A binder for this site on thioredoxin from Motilimonas pumila has a mixed surface to cover. Nonpolar side chains, which gain from being buried, lie beside charged residues and loop backbone, which need polar partners if they are to give up their water. The problem is to fit both kinds of chemistry with side chains projecting from the helices of a 76-residue minibinder.

The target sequence is: MMKKLILLFLLSFQAHAELNADMSVFFSYRCKPCEIMKQHLDTFAAKHQVDIHYIEVEQHPELCQQYRVTATPTLFVGEQKVEMKGLQSFQQLDQELLAMLAHLD

The binder starts as: SREVEERAQQAENALRLAKQTLDPDDFKFFLFFLAQFADAVERDGDEKDRERLRRLEEEAAALGRKLEALQRAQNQ

The two are predicted to dock like this:
């Protein structure tokens, strides 16, 4: 009984995939805002040497449920969702991303 | 809807800044929110929302042409 409960707990923990990149971006291929954001973030990633993992939402519904992703694009630094509300520019977004990245580790 | 109004305000705020700064990156940010507003209008917009979107699309075309002209002048 105890060994089976420990195994089920470990399998449940392992079944929750984690966001293991510096940044993760949930996107869809049928998403024009995603195209614009990717163009910007490709430049940001090259400039700041940031690893960005792109997650296609139609292929990863369990990750969307786990991280409460309801719209695309949705950005994460580590496991923290980036709040887009109130940002007025890509420059402000970059400042927020760099601040969040500095708190990783 | 609340989402449609929120996206419209985001796009209009970003347009205001892009017109102020004439910075191509501010224009790209405006285009990001304009695309989000367009998606919201497609899902849940009424005729007033579609007219608001049309006006913002006209503003995007006009500002885009202005920024291209400024870039050409700087490259000469």
């Amino acid at each position: 009984m105890m060994k089976k409960l420990i195994l089920l707990f470990l399998l449940s923990f392992q079944a929750h995939a984690e966001l293991n990149a510096d940044m993760s971006v949930f996107f869809s291929y049928r998403c024009k805002p995603c195209e614009i954001m990717k163009q910007h973030l490709d430049t940001f990633a090259a400039k700041h040497q940031v690893d960005i993992h792109y997650i296609e939402v139609e292929q990863h519904p369990e990750l969307c449920q786990q991280y409460r992703v309801t719209a695309t694009p949705t950005l994460f630094v580590g496991e923290q969702k980036v709040e887009m509300k109130g940002l007025q520019s890509f420059q402000q977004l970059d400042q927020e991303l760099l601040a969040m990245l500095a708190h990783l580790d | 809807s609340r989402e449609v109004e929120e996206r419209a305000q985001q796009a209009e705020n970003a347009l205001r800044l892009a017109k102020q700064t004439l910075d191509p990156d501010d224009f790209k940010f405006f285009l990001f929110f304009l695309a989000q507003f367009a998606d919201a209008v497609e899902r849940d917009g009424d005729e007033k929302d579609r007219e608001r979107l049309r006006r913002l699309e006209e503003e995007a075309a006009a500002l885009g042409r202005k920024l291209e002209a400024l870039q050409r002048a700087q490259n000469q």

All structures here are computed, as is every verdict on whether a mutation strengthens, weakens or preserves binding; none is measured.

In the starting model, the binder's second helix makes most of the contacts. Its Phe29 lies along the target loop from Leu87 to Ser89 and against Phe90, while its Phe32 sits among the target's Pro33, Met37, Pro73 and Met84. Each design is compared with the parent sequence, meaning the best one found so far.

## Design 1: position 29

Asparagine in place of the binder's Phe29 is predicted to destabilize the complex severely. The phenyl ring rests against the target's Leu87, Gln88, Ser89 and Phe90, whereas the asparagine variant cannot be placed on the target with confidence. A small polar amide probably cannot replace that broad ring surface.

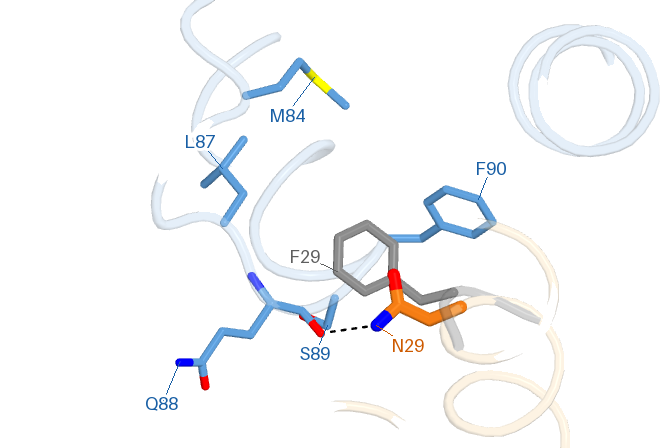
Asparagine in place of Phe29 near the target's Leu87, Gln88, Ser89 and Phe90, with the old side chain gray, the new one orange and target residues blue. Throughout, dashed lines are the polar contacts of just the one model drawn; only those that persist from model to model count as bonds in the text.

## Design 2: position 25

With serine in place of the binder's Asp25, the complex is predicted to be more stable. Either side chain only grazes the target's Phe90, but the binder's Phe32 now also reaches the target's Ile36. Removing a charge beside a nonpolar patch may let the helix settle more closely. This design becomes the parent sequence.

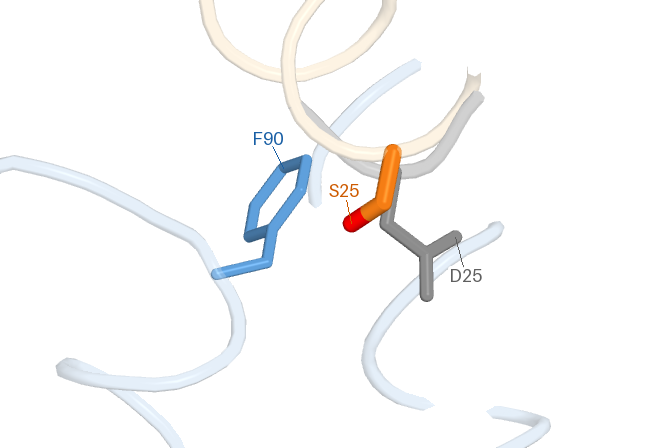
Serine in place of Asp25, beside the target's Phe90.

## Design 3: position 28

Isoleucine in place of the binder's Lys28 brings a large predicted destabilization. In the parent sequence, lysine lies against the target's Ile36 and Phe90, as its long hydrocarbon stem allows. Isoleucine keeps only Phe90. It has less reach, although that lost contact alone is a weak explanation for so large an effect.

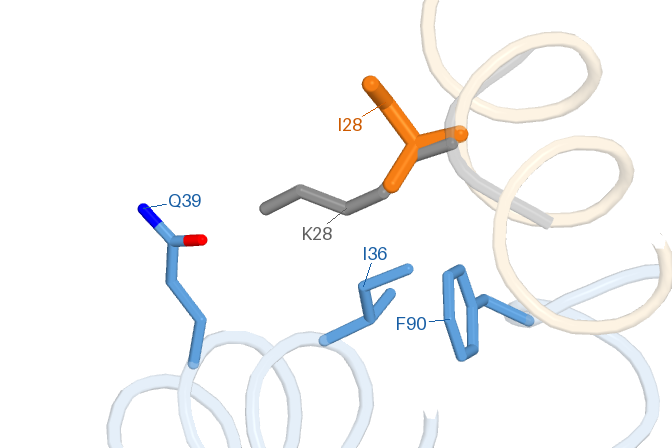
Isoleucine in place of Lys28, with the target's Ile36, Gln39 and Phe90.

## Design 4: position 29

Glutamine in place of the binder's Phe29 is predicted to destabilize the complex greatly. The ring's packing from the target's Leu87 to Phe90 gives way to a model with no reliable binding position. Glutamine is longer than asparagine, but length apparently does not make an amide a substitute for the ring.

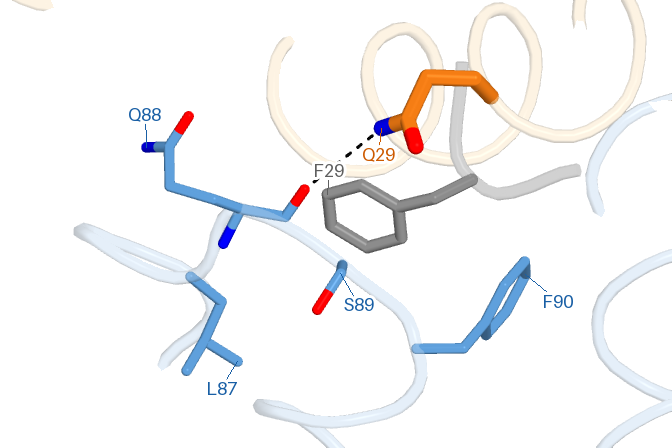
Glutamine in place of Phe29, with the target's Leu87, Gln88, Ser89 and Phe90.

## Design 5: position 35

Phenylalanine in place of the binder's Ala35 leaves predicted stability about the same. Alanine touches the target's Lys32 and Pro33, and the ring adds Ile36. However, the binder's Phe32 loses its own contact with Ile36, so the mutation may simply trade one contact for another. The parent sequence keeps alanine.

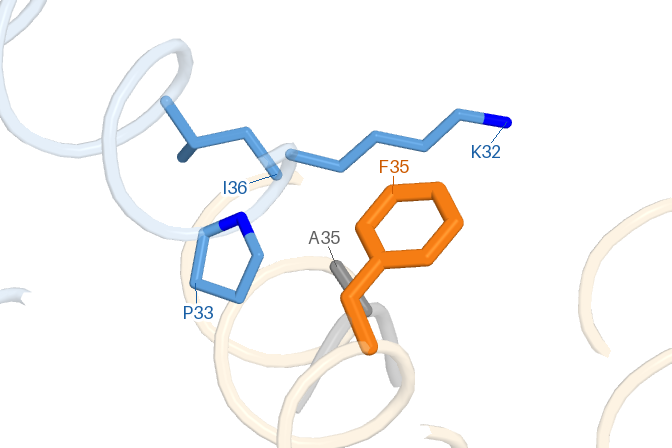
Phenylalanine in place of Ala35, with the target's Lys32, Pro33 and Ile36.

## Design 6: position 35

Tryptophan in place of the binder's Ala35 is predicted to make the complex far less stable. Its partners on the target are still Lys32 and Pro33, so the contacts do not explain the loss. Possibly the double ring is too bulky for a space that accepts phenylalanine.

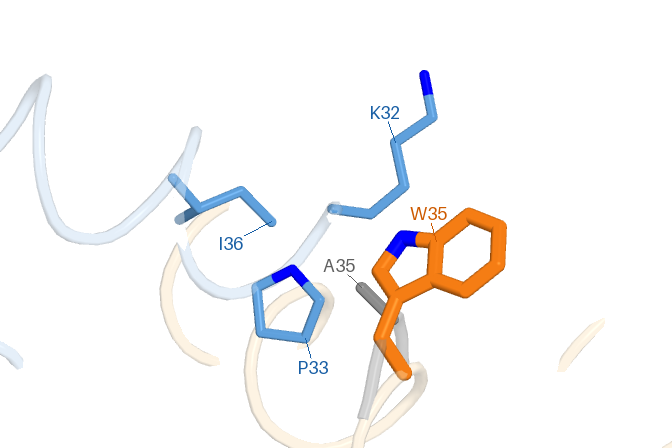
Tryptophan in place of Ala35, with the target's Lys32, Pro33 and Ile36.

## Design 7: position 28

Methionine in place of the binder's Lys28 is predicted neither to stabilize nor to destabilize the complex appreciably, and is not carried forward. It keeps the target's Phe90 and gives up Ile36, just as isoleucine does. Thus lysine's charge appears dispensable, and losing Ile36 cannot by itself account for design 3.

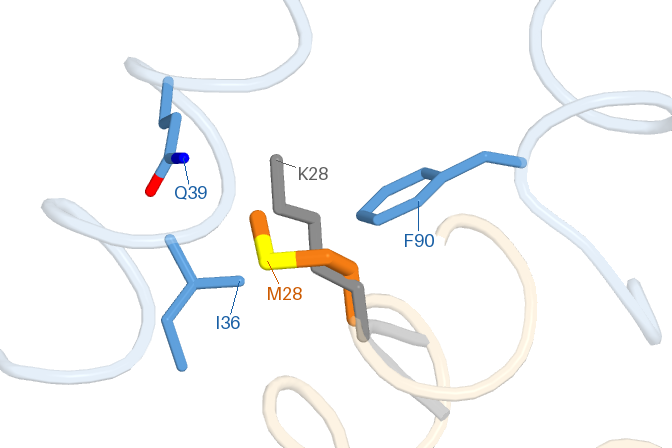
Methionine in place of Lys28, with the target's Ile36, Gln39 and Phe90.

## Design 8: position 29

A steep fall in predicted stability follows from valine in place of the binder's Phe29. Valine still meets the target's Ser89 and Phe90 but loses Leu87 and Gln88. The binder's Phe33 picks up Leu87, evidently without making up the difference. Being nonpolar does not seem sufficient at position 29.

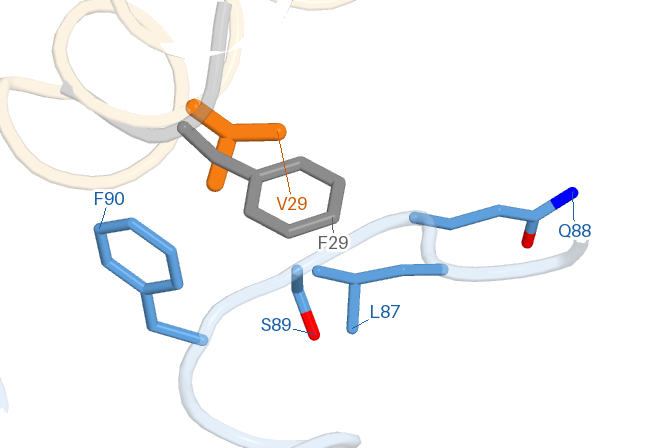
Valine in place of Phe29, with the target's Leu87, Gln88, Ser89 and Phe90.

## Design 9: position 32

Leucine in place of the binder's Phe32 is predicted to destabilize the complex. The ring spans the target's Pro33, Ile36, Met37, Pro73 and Met84. Leucine holds Ile36 and Met37 and adds Phe90, but leaves both prolines and Met84.

Elsewhere, the binder's Leu17 meets the target's Gln88, and the binder's Phe29 takes over Met84. These gains do not compensate, perhaps because proline rings pack especially well against an aromatic face. Phenylalanine stays.

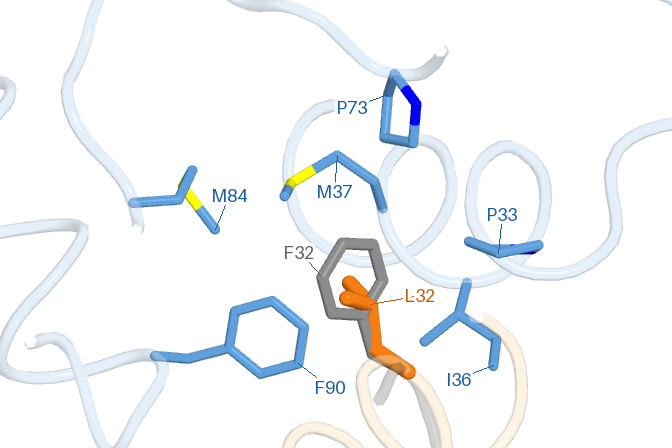
Leucine in place of Phe32, among the target's Pro33, Ile36, Met37, Pro73, Met84 and Phe90.

## Design 10: position 28

Leucine in place of the binder's Lys28 is predicted to stabilize the complex. It keeps lysine's contacts with the target's Ile36 and Phe90 and extends them to Gln39 and His40. Since methionine brings no such gain, the benefit probably comes from how leucine's forked end fits against this target helix, more than from removing a charge. Leu28 joins Ser25 in the parent sequence.

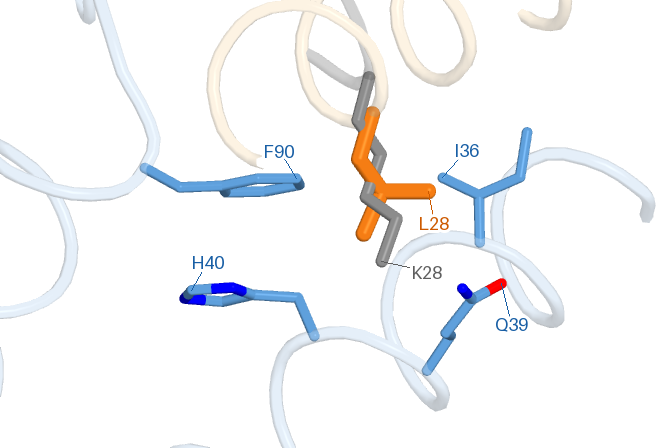
Leucine in place of Lys28, with the target's Ile36, Gln39, His40 and Phe90.

## Design 11: position 33

Arginine in place of the binder's Phe33 raises the predicted stability of the complex. The phenylalanine has no consistent partner on the target, while arginine hydrogen-bonds to the backbone of Met84, Lys85 and Leu87. Its guanidinium group can donate in several directions, which suits the carbonyl oxygens of a loop.

Other binder residues engage as well: Glu6 forms a salt bridge with the target's Lys85, Gln10 hydrogen-bonds to the backbone of that lysine, and Asp39 meets the target's Pro33. The gain may be shared across these contacts. Arg33 is carried forward.

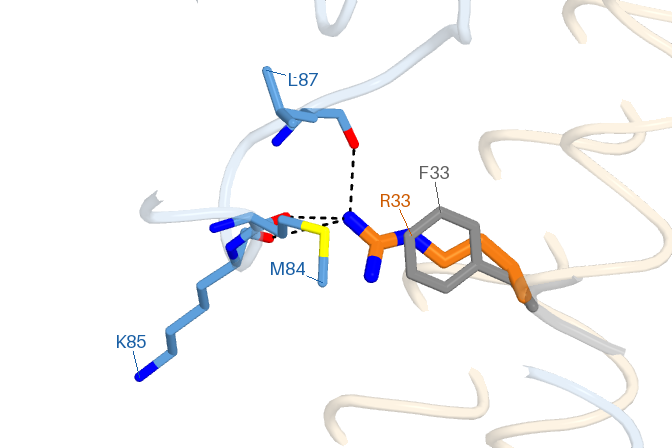
Arginine in place of Phe33, with the target's Met84, Lys85 and Leu87.

## Design 12: position 29

With leucine in place of the binder's Phe29, the complex is predicted to be strongly destabilized. Leucine retains the target's Gln88, Ser89 and Phe90 but misses Leu87, and the binder's Phe32 loses the contact it makes with Phe90 in the current parent sequence. Even a fairly large aliphatic group seems unable to cover the loop as a flat ring does.

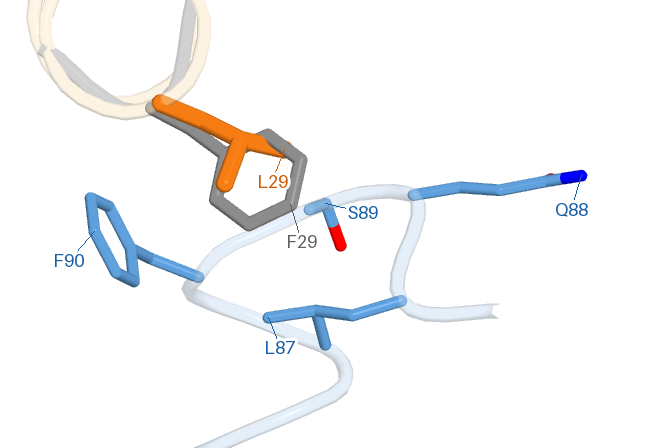
Leucine in place of Phe29, with the target's Leu87, Gln88, Ser89 and Phe90.

## Design 13: position 6

Glutamine in place of Glu6, on the binder's first helix, has little effect on predicted stability. The salt bridge to the target's Lys85 dwindles to a glancing contact. The ion pair therefore seems to contribute little, as is common where water competes for both charges. Glutamate is retained.

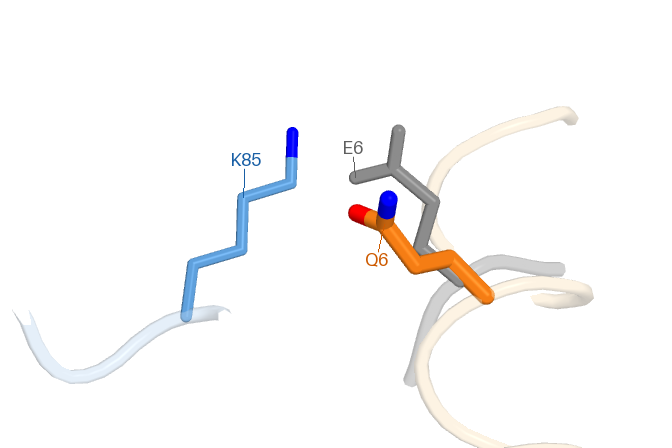
Glutamine in place of Glu6, beside the target's Lys85.

## Design 14: position 35

Predicted stability holds steady with leucine in place of the binder's Ala35. Leucine adds the target's Ile36 to Lys32 and Pro33, and the binder's Leu17 gains the target's Gln88. Meanwhile the binder's Leu28 loses the target's Ile36, Gln39 and His40. As with phenylalanine here, added bulk appears to redistribute the packing without improving it, and alanine stays.

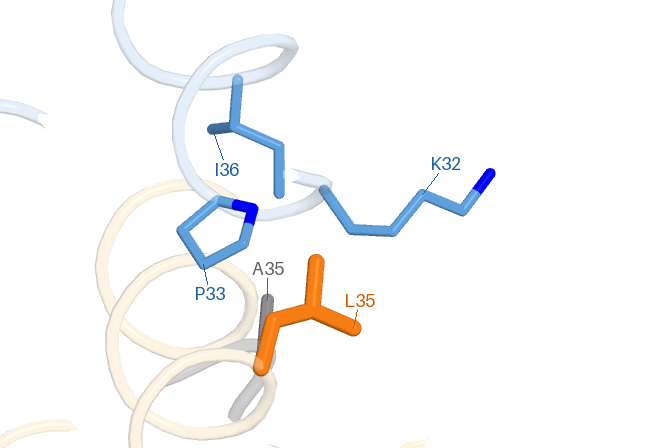
Leucine in place of Ala35, with the target's Lys32, Pro33 and Ile36.

## Design 15: position 29

Tyrosine in place of the binder's Phe29 is predicted to leave the complex about as stable as before. It packs against the target's Gln88, Ser89 and Phe90, and exchanges packing on Leu87 for a hydrogen bond to that residue's backbone. The binder's Arg33 loses its bonds to the target's Lys85 and Leu87, and the salt bridge from the binder's Glu6 goes too.

Keeping the ring likely preserves the essential packing, while the hydroxyl may compete with arginine for the loop. The parent sequence keeps phenylalanine.

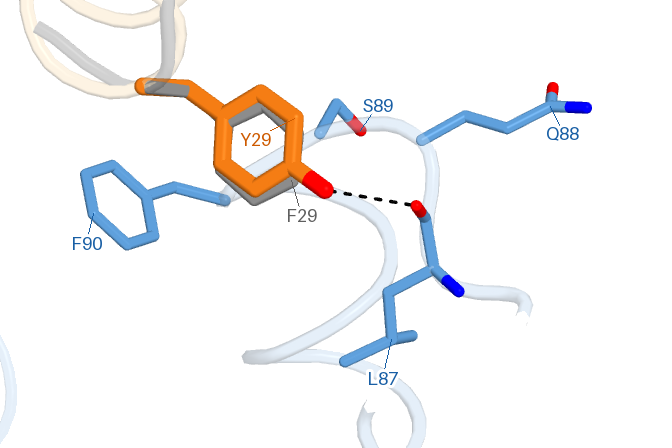
Tyrosine in place of Phe29, with the target's Leu87, Gln88, Ser89 and Phe90.

## Design 16: position 29

Glutamine in place of the binder's Phe29, now alongside Leu28 and Arg33, is again predicted to destabilize the complex sharply. Without the ring against the target's Leu87 to Phe90, the model finds no trustworthy arrangement of the two proteins. The added contacts on either side apparently cannot stand in for it.

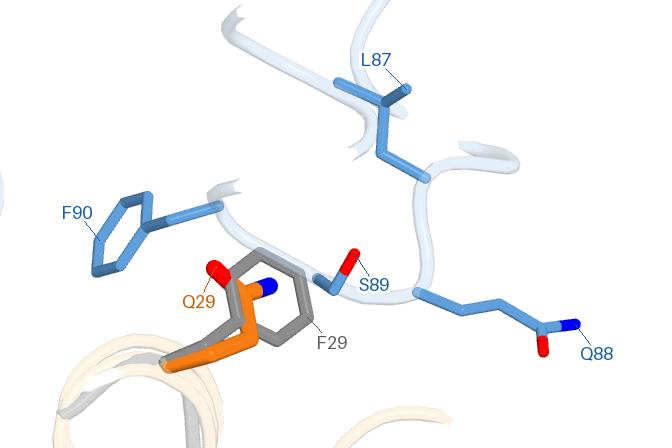
Glutamine in place of Phe29, with the variant laid onto the earlier design's pose beside the target's Leu87, Gln88, Ser89 and Phe90.

## Design 17: position 31

Glutamine in place of the binder's Leu31 makes no appreciable difference to predicted stability and is not kept. Both residues merely brush the target's Ile36, so there is little packing to lose. The salt bridge between the binder's Glu6 and the target's Lys85 disappears, another sign that it is optional.

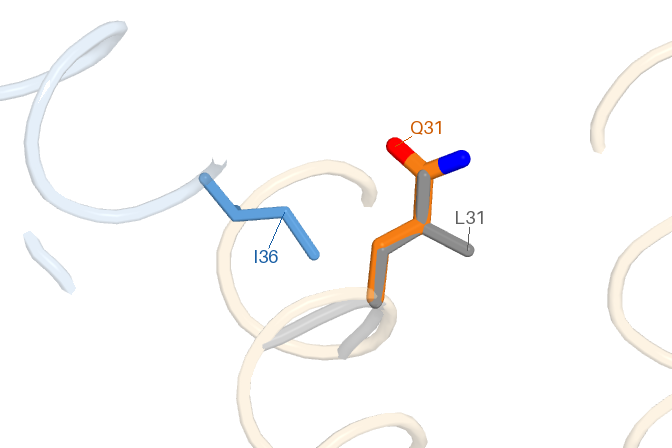
Glutamine in place of Leu31, near the target's Ile36.

## Design 18: position 31

With glutamate in place of the binder's Leu31, the complex is predicted to be neither stabilized nor destabilized. Contact with the target's Ile36 remains marginal. Tolerance of a full charge suggests that this side chain faces mostly into water. The parent sequence is unchanged.

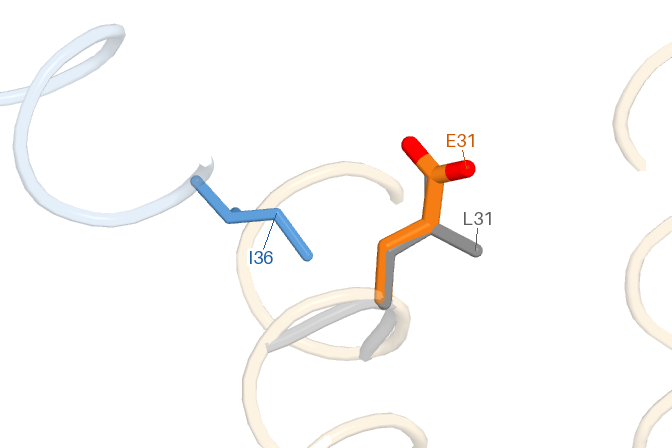
Glutamate in place of Leu31, near the target's Ile36.

## Design 19: position 28

Isoleucine in place of the binder's Leu28 roughly preserves predicted stability and is not adopted. Of leucine's target partners, Ile36, Gln39, His40 and Phe90, only Phe90 remains. The binder's Leu17 gains the target's Gln88, but the binder's Phe32 loses Phe90, and the target's Lys85 loses its links to the binder's Glu6 and Arg33.

The contacts do not explain why these losses cost so little. Isoleucine fares far worse in design 3, against a different parent sequence, so the effect of a residue can depend on its surroundings.

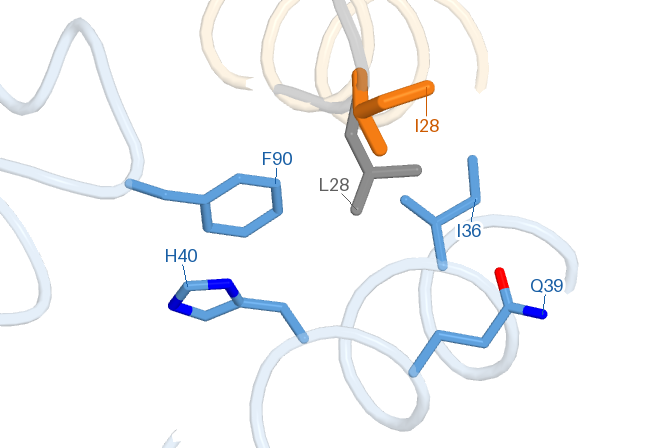
Isoleucine in place of Leu28, with the target's Ile36, Gln39, His40 and Phe90.

## What the target asks of a binder

The best overall is design 11, which combines Ser25, Leu28 and Arg33. Its interface is modelled with confidence, and its complex is predicted to be far more stable than the starting one.

Its sequence is: SREVEERAQQAENALRLAKQTLDPSDFLFFLFRLAQFADAVERDGDEKDRERLRRLEEEAAALGRKLEALQRAQNQ

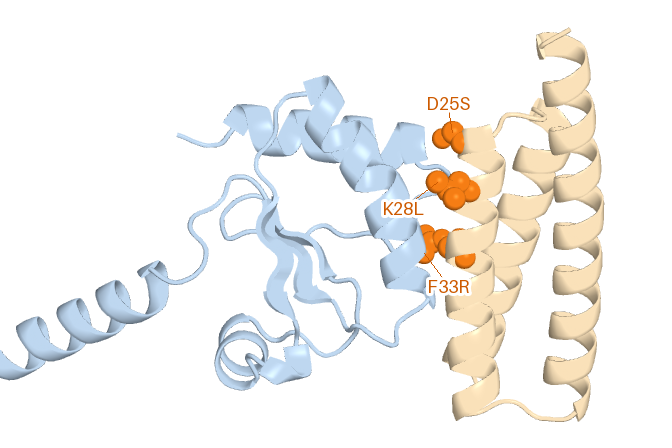
The whole final complex, with the target pale blue, the binder pale orange and the side chains that differ from the start shown as orange spheres.

The predictions favor an interface built on aromatic rings at binder positions 29 and 32. Position 29 needs phenylalanine or tyrosine along the target's Leu87 to Phe90; the amides and aliphatic side chains tried there are all very costly. Position 32 prefers phenylalanine to leucine in the nonpolar patch formed by the target's Pro33, Ile36, Met37, Pro73 and Phe90.

Around this core, the models favor arginine at binder position 33 to bond with the backbone of the target's Met84, Lys85 and Leu87, and serine over aspartate at position 25. Leucine is the most dependable choice at position 28, where it reaches the target's Ile36, Gln39, His40 and Phe90, while isoleucine is a risk. Binder position 31 tolerates polar or charged side chains, and the salt bridge from position 6 appears dispensable. At position 35 alanine is enough: leucine and phenylalanine bring no predicted gain, and tryptophan is best avoided.